Designing a minibinder against a dimethyladenosine transferase

Our target was the dimethyladenosine transferase of Paenibacillus popilliae ATCC 14706, possibly just one domain of it. The site lay across a helical surface and an adjoining loop, where hydrophobic side chains mixed with polar and positively charged ones.

Here is the target sequence: MQTITNREQTQELSTDIHVITAEINAYKQIAGEAILEIGRRLKHVKENELIHGQYGNLLEAIEMDRSQAAKFAAYYTILSSRMYFCASNV

We began with this 91-residue minibinder: SPEIYKPLYIVINLIKINMAKLVVDGVLSKEKLNKFFDAVEELKKKNLSDEEMLAKIEALNKLNAELEEILETGDSEKADEVTDKIIEVLN

Predicted complex (target, then binder):
């Protein structure tokens, strides 16, 4: 019995559409949170720019379009500015 | 019962992100986003049955799919209508 459990090695997918839907939504949430964390960091760099062009150089280094970067920062700003800082549950 | 809260708040988080995108695009007002947040805070105070939670999850999934379509169309009137329905489901 050298292989542990097949679930841990090769996780079989559910055949229940409701389970699959919930799993996809969980991954969509992870992707959405990643977008917000990118926006948080872009906002931080822009607001704390120590060297002229530091933000622009960052965007070039990560190959990110300036318009898209502005949107990501805006998504984070809008969601945090509601804020009574209730981000932990919604 | 505790495990059903996870799918409910996952859908709520997806809606939150989509509404923020709509606000950034000028399609939905910040006021409507704030009303949504207020409804979520009131929902947290409720003691929902599993049946109630499953019904909300199903309704919210459908409405979130409509929000995703609105992100492409930019239809502000539809965005308002769908947001009002979301707030009603949370109530």
């Amino acid at each position: 019995m050298q292989t542990i459990t097949n679930r841990e090695q090769t996780q079989e997918l559910s055949t229940d559409i409701h389970v699959i839907t919930a799993e996809i939504n969980a991954y969509k949430q992870i992707a959405g949170e990643a977008i917000l964390e990118i926006g948080r960091r872009l906002k931080h760099v822009k607001e704390n720019e120590l060297i002229h062009g530091q933000y622009g150089n960052l965007l070039e280094a990560i190959e990110m379009d300036r318009s898209q970067a502005a949107k990501f920062a805006a998504y984070y700003t809008i969601l945090s500015s509601r804020m009574y800082f209730c981000a932990s549950n919604v | 019962s505790p495990e059903i809260y996870k799918p409910l708040y996952i859908v709520i988080n997806l809606i939150k992100i989509n509404m923020a995108k709509l606000v950034v695009d000028g399609v939905l007002s910040k006021e409507k986003l704030n009303k949504f947040f207020d409804a979520v805070e009131e929902l947290k105070k409720k003691n929902l049955s599993d049946e109630e939670m499953l019904a909300k999850i199903e309704a919210l999934n459908k409405l979130n799919a409509e929000l995703e379509e609105i992100l492409e169309t930019g239809d502000s009137e539809k965005a308002d209508e769908v947001t009002d329905k979301i707030i009603e489901v949370l109530n």

The binder's first helix ran along the target from Asn25 to Leu36 and on to Tyr75, Ile78 and Leu79. Its second helix met target Arg82, and its third met target Lys28. All structures and binding effects here were predicted by a model, so experiments might show something different. Each round applied edits to the running best, initially the starting binder.

1. The first round combined Lys21Arg, Lys44Gln and Glu68Tyr. Binder Lys21 had rested against target Tyr75, Lys44 had grazed the target around Cys86, and Glu68 had formed a salt bridge with target Lys28. With these edits, engagement was predicted to be impaired. Arg21 kept its partner and Gln44 met target Phe85, while Tyr68 replaced the salt bridge with a hydrogen bond and packing. Losing that charge pair may have hurt, but the edits were not separated.

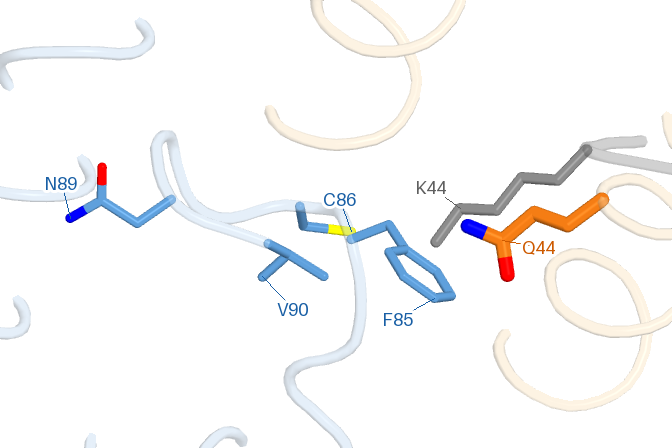
Lys44Gln is shown near target Phe85 and Cys86, with the old side chain gray, the new one orange and target residues blue. These views use one predicted model apiece and draw its polar contacts as dashes; the text follows the consensus of the predictions, so the two can differ.

2. Leu14His changed a first-helix leucine that lay against target Asn25, Lys28 and Gln29. For this binder, predicted association was disfavored relative to the running best. Histidine kept those neighbors and added hydrogen bonds to the target backbone, but binder Asn61 lost its bond to target Asn25. Burying a polar ring probably cost more than it returned.

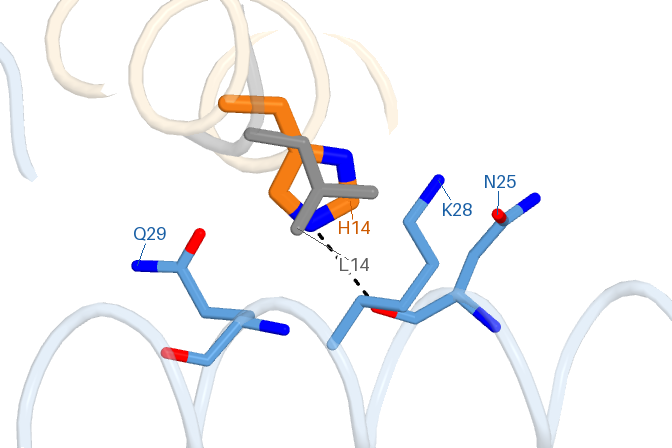
Leu14His is shown with target Asn25, Lys28 and Gln29.

3. Asn34Glu replaced a second-helix residue that had a backbone hydrogen bond with target Arg82. The edit left predicted binding about flat. Glutamate formed a salt bridge with that arginine, apparently an even trade, and was not kept.

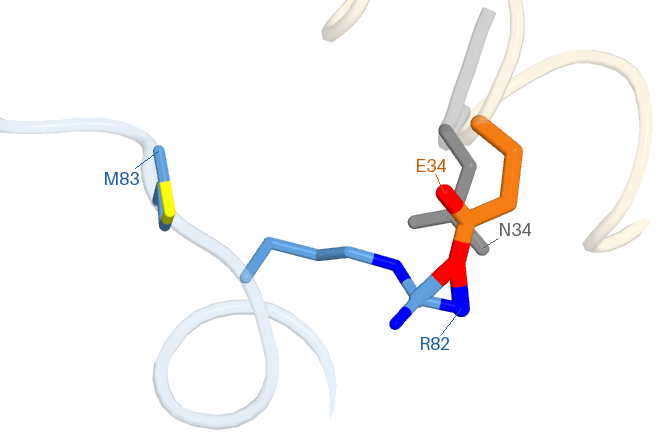
Asn34Glu is shown with target Arg82 and Met83.

4. Val24Trp enlarged a first-helix residue nestled against target Ala74 and Tyr75. After this edit, the binder was expected to bind far more loosely. It could not be placed reliably on the target, which suggested too little room for tryptophan.

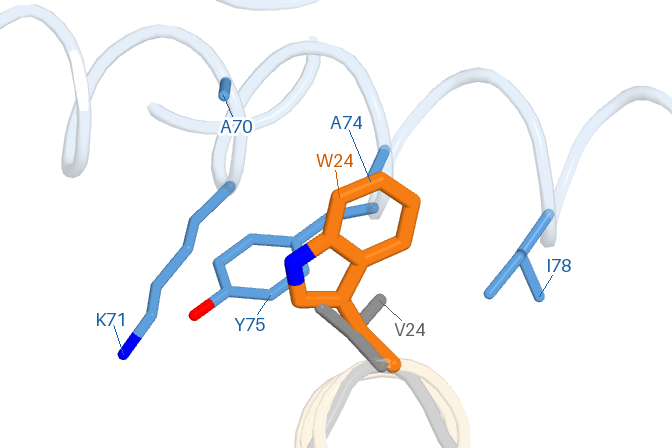
Val24Trp is laid onto the earlier design's pose, beside target Lys71, Ala74 and Tyr75.

5. Val40Gly removed a second-helix side chain with no consistent target partner. Engagement was predicted to be preserved. The binder shifted, bringing its Ile12, Phe36 and Phe37 against target Phe85 while losing the backbone bond with target Arg82. Those changes may have cancelled out, and valine stayed.

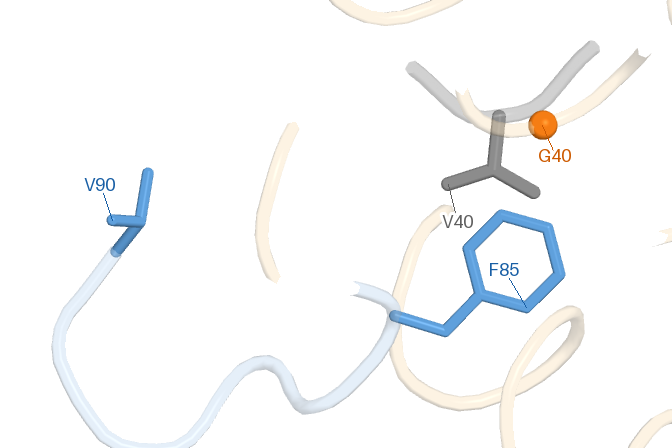
Val40Gly is shown with target Phe85 and Val90.

6. Next came Phe37Tyr, Asp38Asn and Asn64Asp. Binder Phe37 had leaned on target Leu79 and Arg82, Asp38 had paired with that arginine, and Asn64 had brushed target Lys28. Modelled association was disfavored relative to the running best. In a shifted pose, Asp64 gained a salt bridge to Lys28, but Tyr37 left Leu79 and Asn38 lacked the charge to pair with Arg82. The second-helix losses plausibly outweighed the gain.

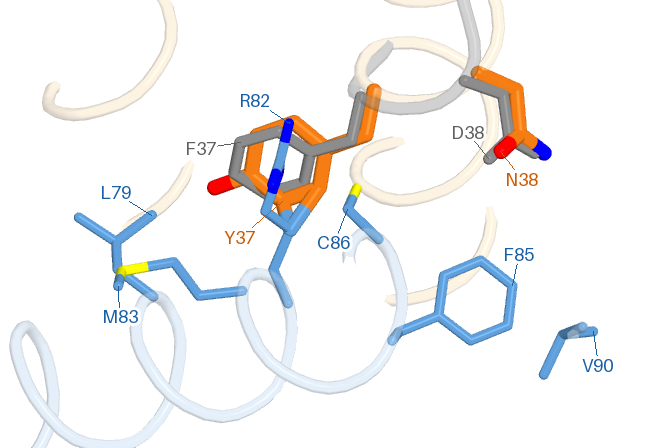
Phe37Tyr and Asp38Asn are shown with target Leu79, Arg82 and Phe85.

7. Val40Met put a longer side chain in place of the unengaged second-helix valine. Computed binding was level with the running best. Methionine reached target Cys86, and binder Glu41 paired with target Arg82. These added contacts did not explain the flat result, and the edit was dropped.

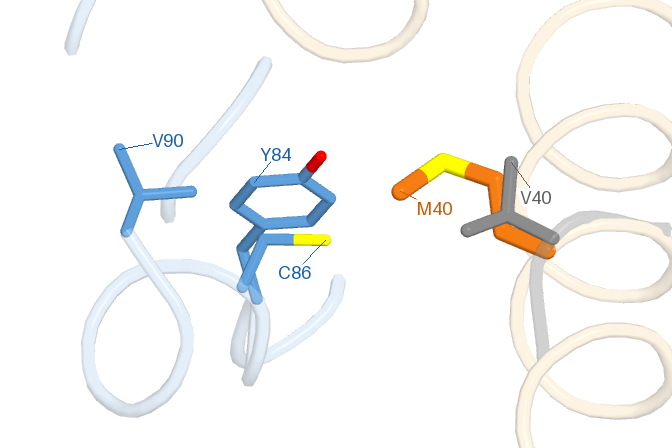
Val40Met is shown with target Tyr84, Cys86 and Val90.

8. This round joined Lys16Gln, Lys44Glu and Asn64Glu. Binder Lys16 had contacted target Leu79, while Lys44 and Asn64 had skimmed target Cys86 and Lys28, respectively. Afterward, the binder was expected to bind as before. Gln16 added target Met83, and salt bridges formed from Glu64 to target Lys28 and Glu41 to target Arg82. Hydrogen bonds lost at binder Asn34 and Asn61 perhaps offset them, and the starting design remained the running best.

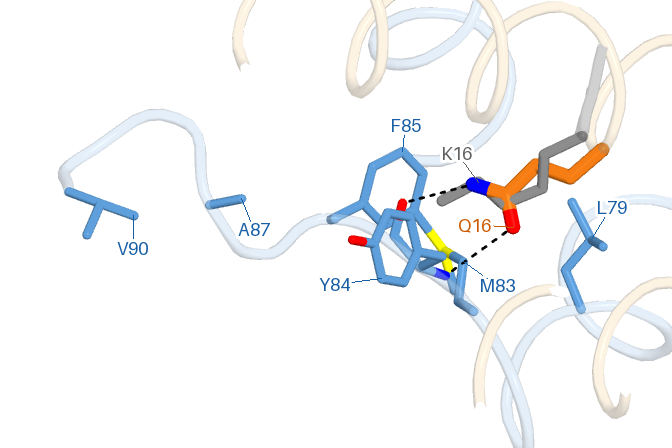
Lys16Gln is shown with target Leu79, Met83 and Tyr84.

9. Tyr9Phe took the hydroxyl off a first-helix ring that only grazed target Val90. Predicted engagement was preserved. Phenylalanine settled against that valine, so the hydroxyl seemed dispensable in this setting, but the edit was not carried forward.

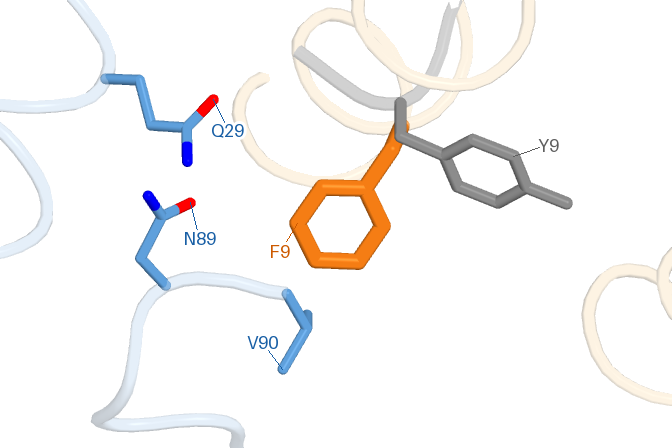
Tyr9Phe is shown with target Gln29, Asn89 and Val90.

10. Lys21Asn shortened the first-helix side chain lying against target Tyr75. For this binder, predicted association was strongly disfavored, and no dependable bound arrangement emerged. Lysine and, earlier, arginine had both reached the ring, so the position probably needed a long side chain to lie along it.

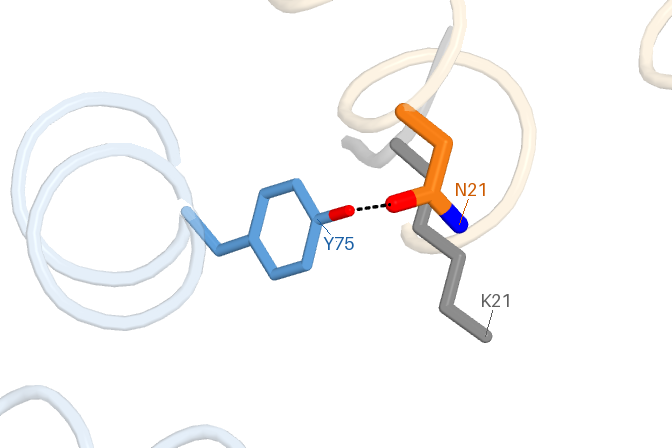
Lys21Asn is shown with target Tyr75.

11. Ile17Phe altered a first-helix residue facing target Gly32 and Leu36. Predicted binding went up, and this became the running best. The ring kept both partners and added target Gln29 and Glu33, although binder Asp25 and Asn61 lost polar contacts. Glycine has no side chain, so it probably left a hollow that phenylalanine filled better than isoleucine.

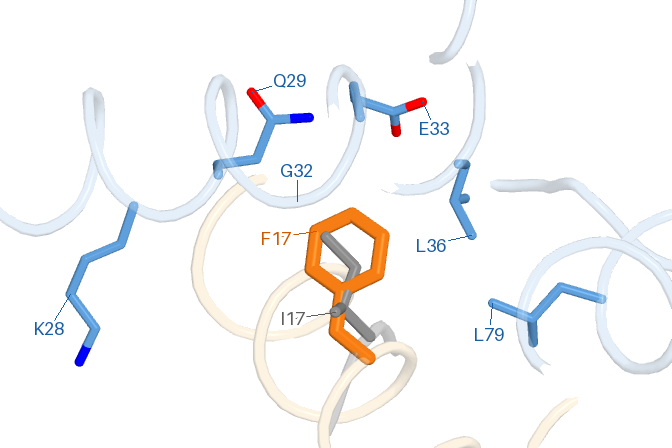
Ile17Phe is shown with target Gln29, Gly32, Glu33 and Leu36.

12. Tyr5Phe, Leu33Phe and Glu68Met came together. Binder Tyr5 had no regular partner, Leu33 had brushed target Ile78 and Leu79, and Glu68 had paired with target Lys28. After these edits, the binder was expected to bind much more loosely. Phe33 pressed closer to its neighbors, but the salt bridge vanished and binder Lys16 lost target Leu79. Crowding, the missing charge or both could have been responsible.

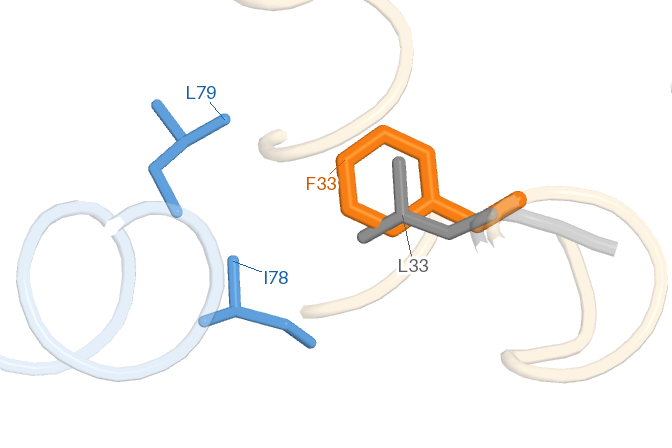
Leu33Phe is shown with target Ile78 and Leu79.

13. Asn34Glu returned, now in the Phe17 binder, where the asparagine made only glancing contact with target Arg82. Engagement was again predicted to be preserved, and the running best stood. Glutamate lay against the arginine and formed a salt bridge, perhaps gaining only what it paid to shed water.

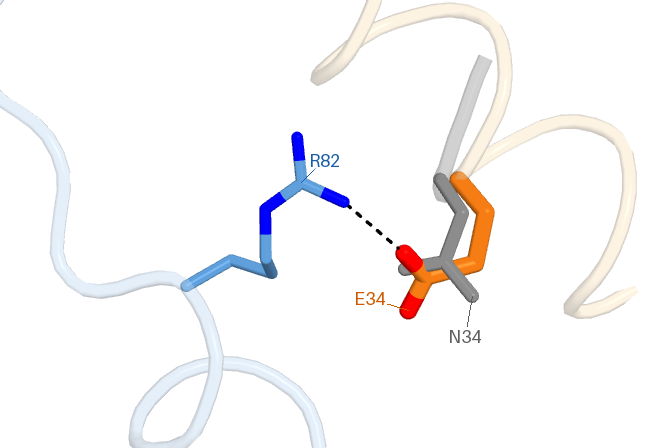
Asn34Glu is shown with target Arg82.

14. This round combined Asn13Phe, Asn34Glu and Lys44Gln. Binder Asn13, on the first helix, had touched target Gln29, Asn34 had grazed target Arg82, and Lys44 had no stable partner. Predicted association was favored over the running best, and all three edits were carried forward. Phe13 covered target Gln29, Gly32, Glu33 and Leu36, while binder Phe17 traded Gln29 and Glu33 for target Ile35. Binder Glu34 and Glu41 paired with Arg82, and Gln44 lay against target Phe85 and hydrogen-bonded to its backbone. Since Asn34Glu alone had been neutral, the gain probably required the new ring, the glutamine or both.

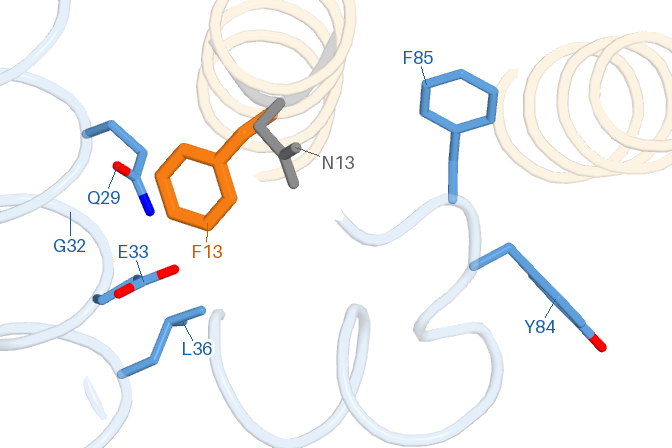
Asn13Phe is shown with target Gln29, Gly32, Glu33 and Leu36.

15. Pro7Gln, Lys46Gln and Glu72Lys changed the first helix, a loop and the third helix, at positions without lasting target contact. Computed binding stayed flat, and none was kept. The new residues also found no partners, which probably explained the result.

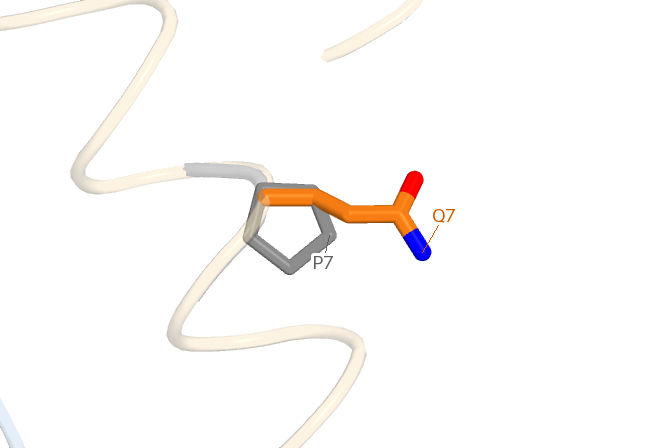
Pro7Gln is shown with no target residue near enough to draw.

16. Lys30Glu, in the second helix, came with the loop edits Asn47Lys and Ser49Thr. None of the old residues had steadily engaged the target. Afterward, the binder was expected to bind as before, and the running best stood. The replacements stayed unengaged too, presumably why even a charge reversal was tolerated.

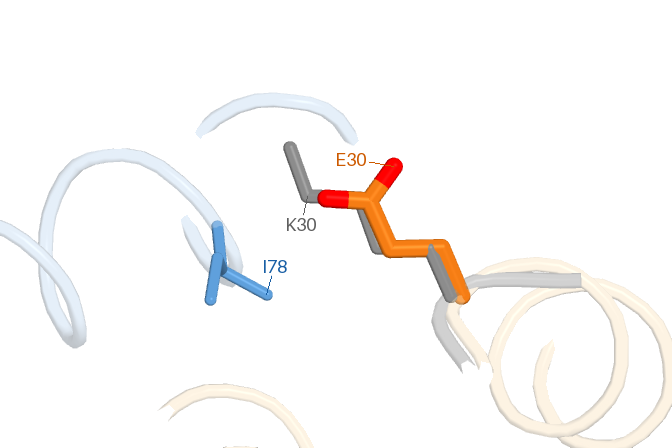
Lys30Glu is shown with target Ile78.

17. Leu8Phe, Val23Gly and Glu68Lys changed residues that had met target Phe85, Ile78 and Lys28, respectively. With these edits, engagement was predicted to be impaired. Phe8 scarcely reached its partner, Gly23 lost contact, and Lys68 put a positive charge beside the target lysine. Repulsion and lost packing were both plausible causes.

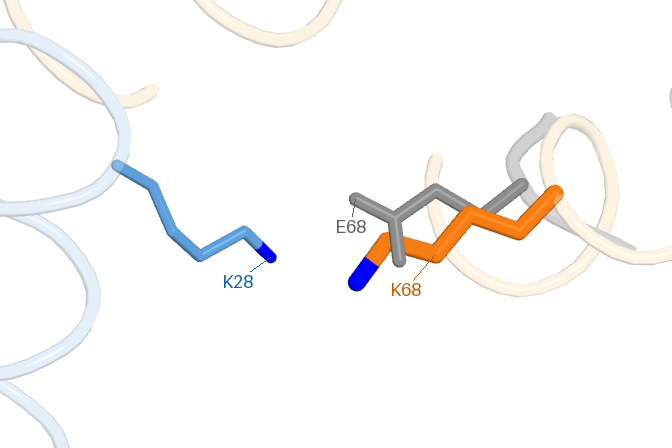
Glu68Lys is shown with target Lys28.

18. Pro7Gln was then tried alone, replacing a proline with no settled target contact. Modelled association was on par with the running best, so proline stayed. Glutamine just brushed target Ala22, and small gains and losses elsewhere apparently balanced.

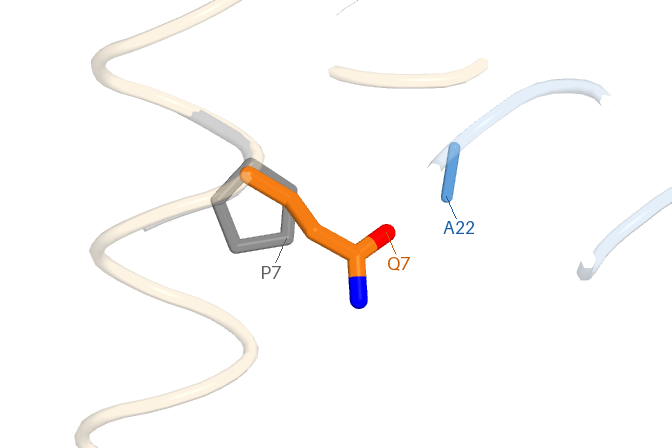
Pro7Gln is shown with target Ala22.

19. Asp80Asn, Ile87Met and Asn91Ala changed the binder's fourth helix and tail, outside the interface. Predicted binding was essentially unchanged, and the edits were not kept. The new side chains probably mattered little because they too found no target partner.

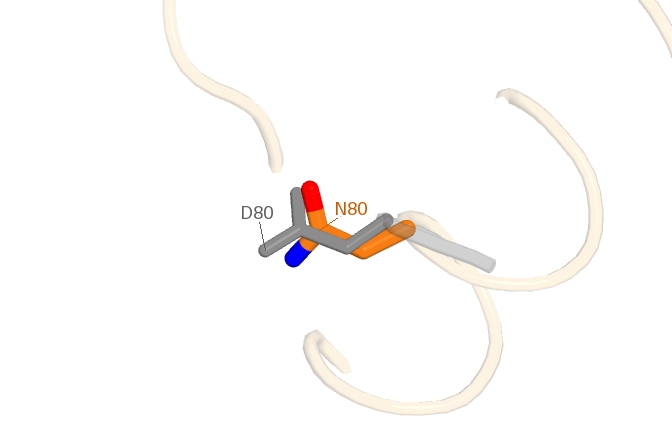
Asp80Asn is shown with no target residue close enough to draw.

The overall best came from round 14. It carried Asn13Phe, Ile17Phe, Asn34Glu and Lys44Gln, and was predicted to bind far better than the start.

Here is its sequence: SPEIYKPLYIVIFLIKFNMAKLVVDGVLSKEKLEKFFDAVEELQKKNLSDEEMLAKIEALNKLNAELEEILETGDSEKADEVTDKIIEVLN

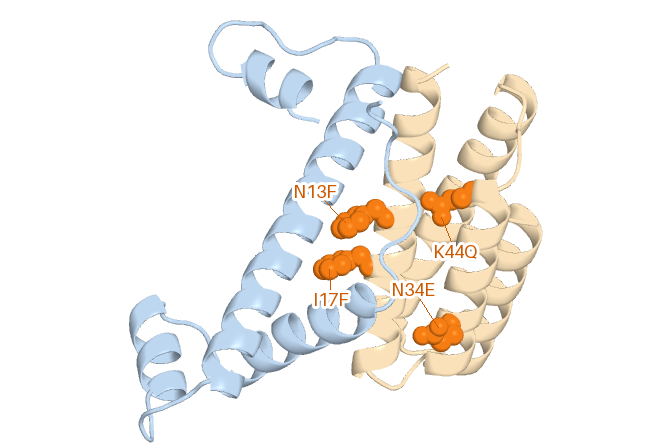
The final complex is shown with the target pale blue, the binder pale orange and side chains that differ from the start as orange spheres.

So what did this target want? The predictions favored aromatic rings on the binder's first helix over target Gly32 and Leu36: Phe17, which helped by itself, and Phe13, which arrived in a group. Around them, they favored hydrophobic Leu14, long Lys21 against target Tyr75, and compact Val24. The best design also held Val23 and Phe37 against target Ile78 and Leu79, and Gln44 against target Phe85, though those positions were only varied in combination.

For the target's positive charges, the predictions favored keeping acidic binder partners, Glu68 for target Lys28 and Asp38 for target Arg82. Every combination that removed either fared worse, yet adding salt bridges did not reliably help. Above all, the predictions argued against histidine at binder position 14, a short polar residue at 21 and a bulky ring at 24, and more tentatively against giving up the negative charge at 38 or 68.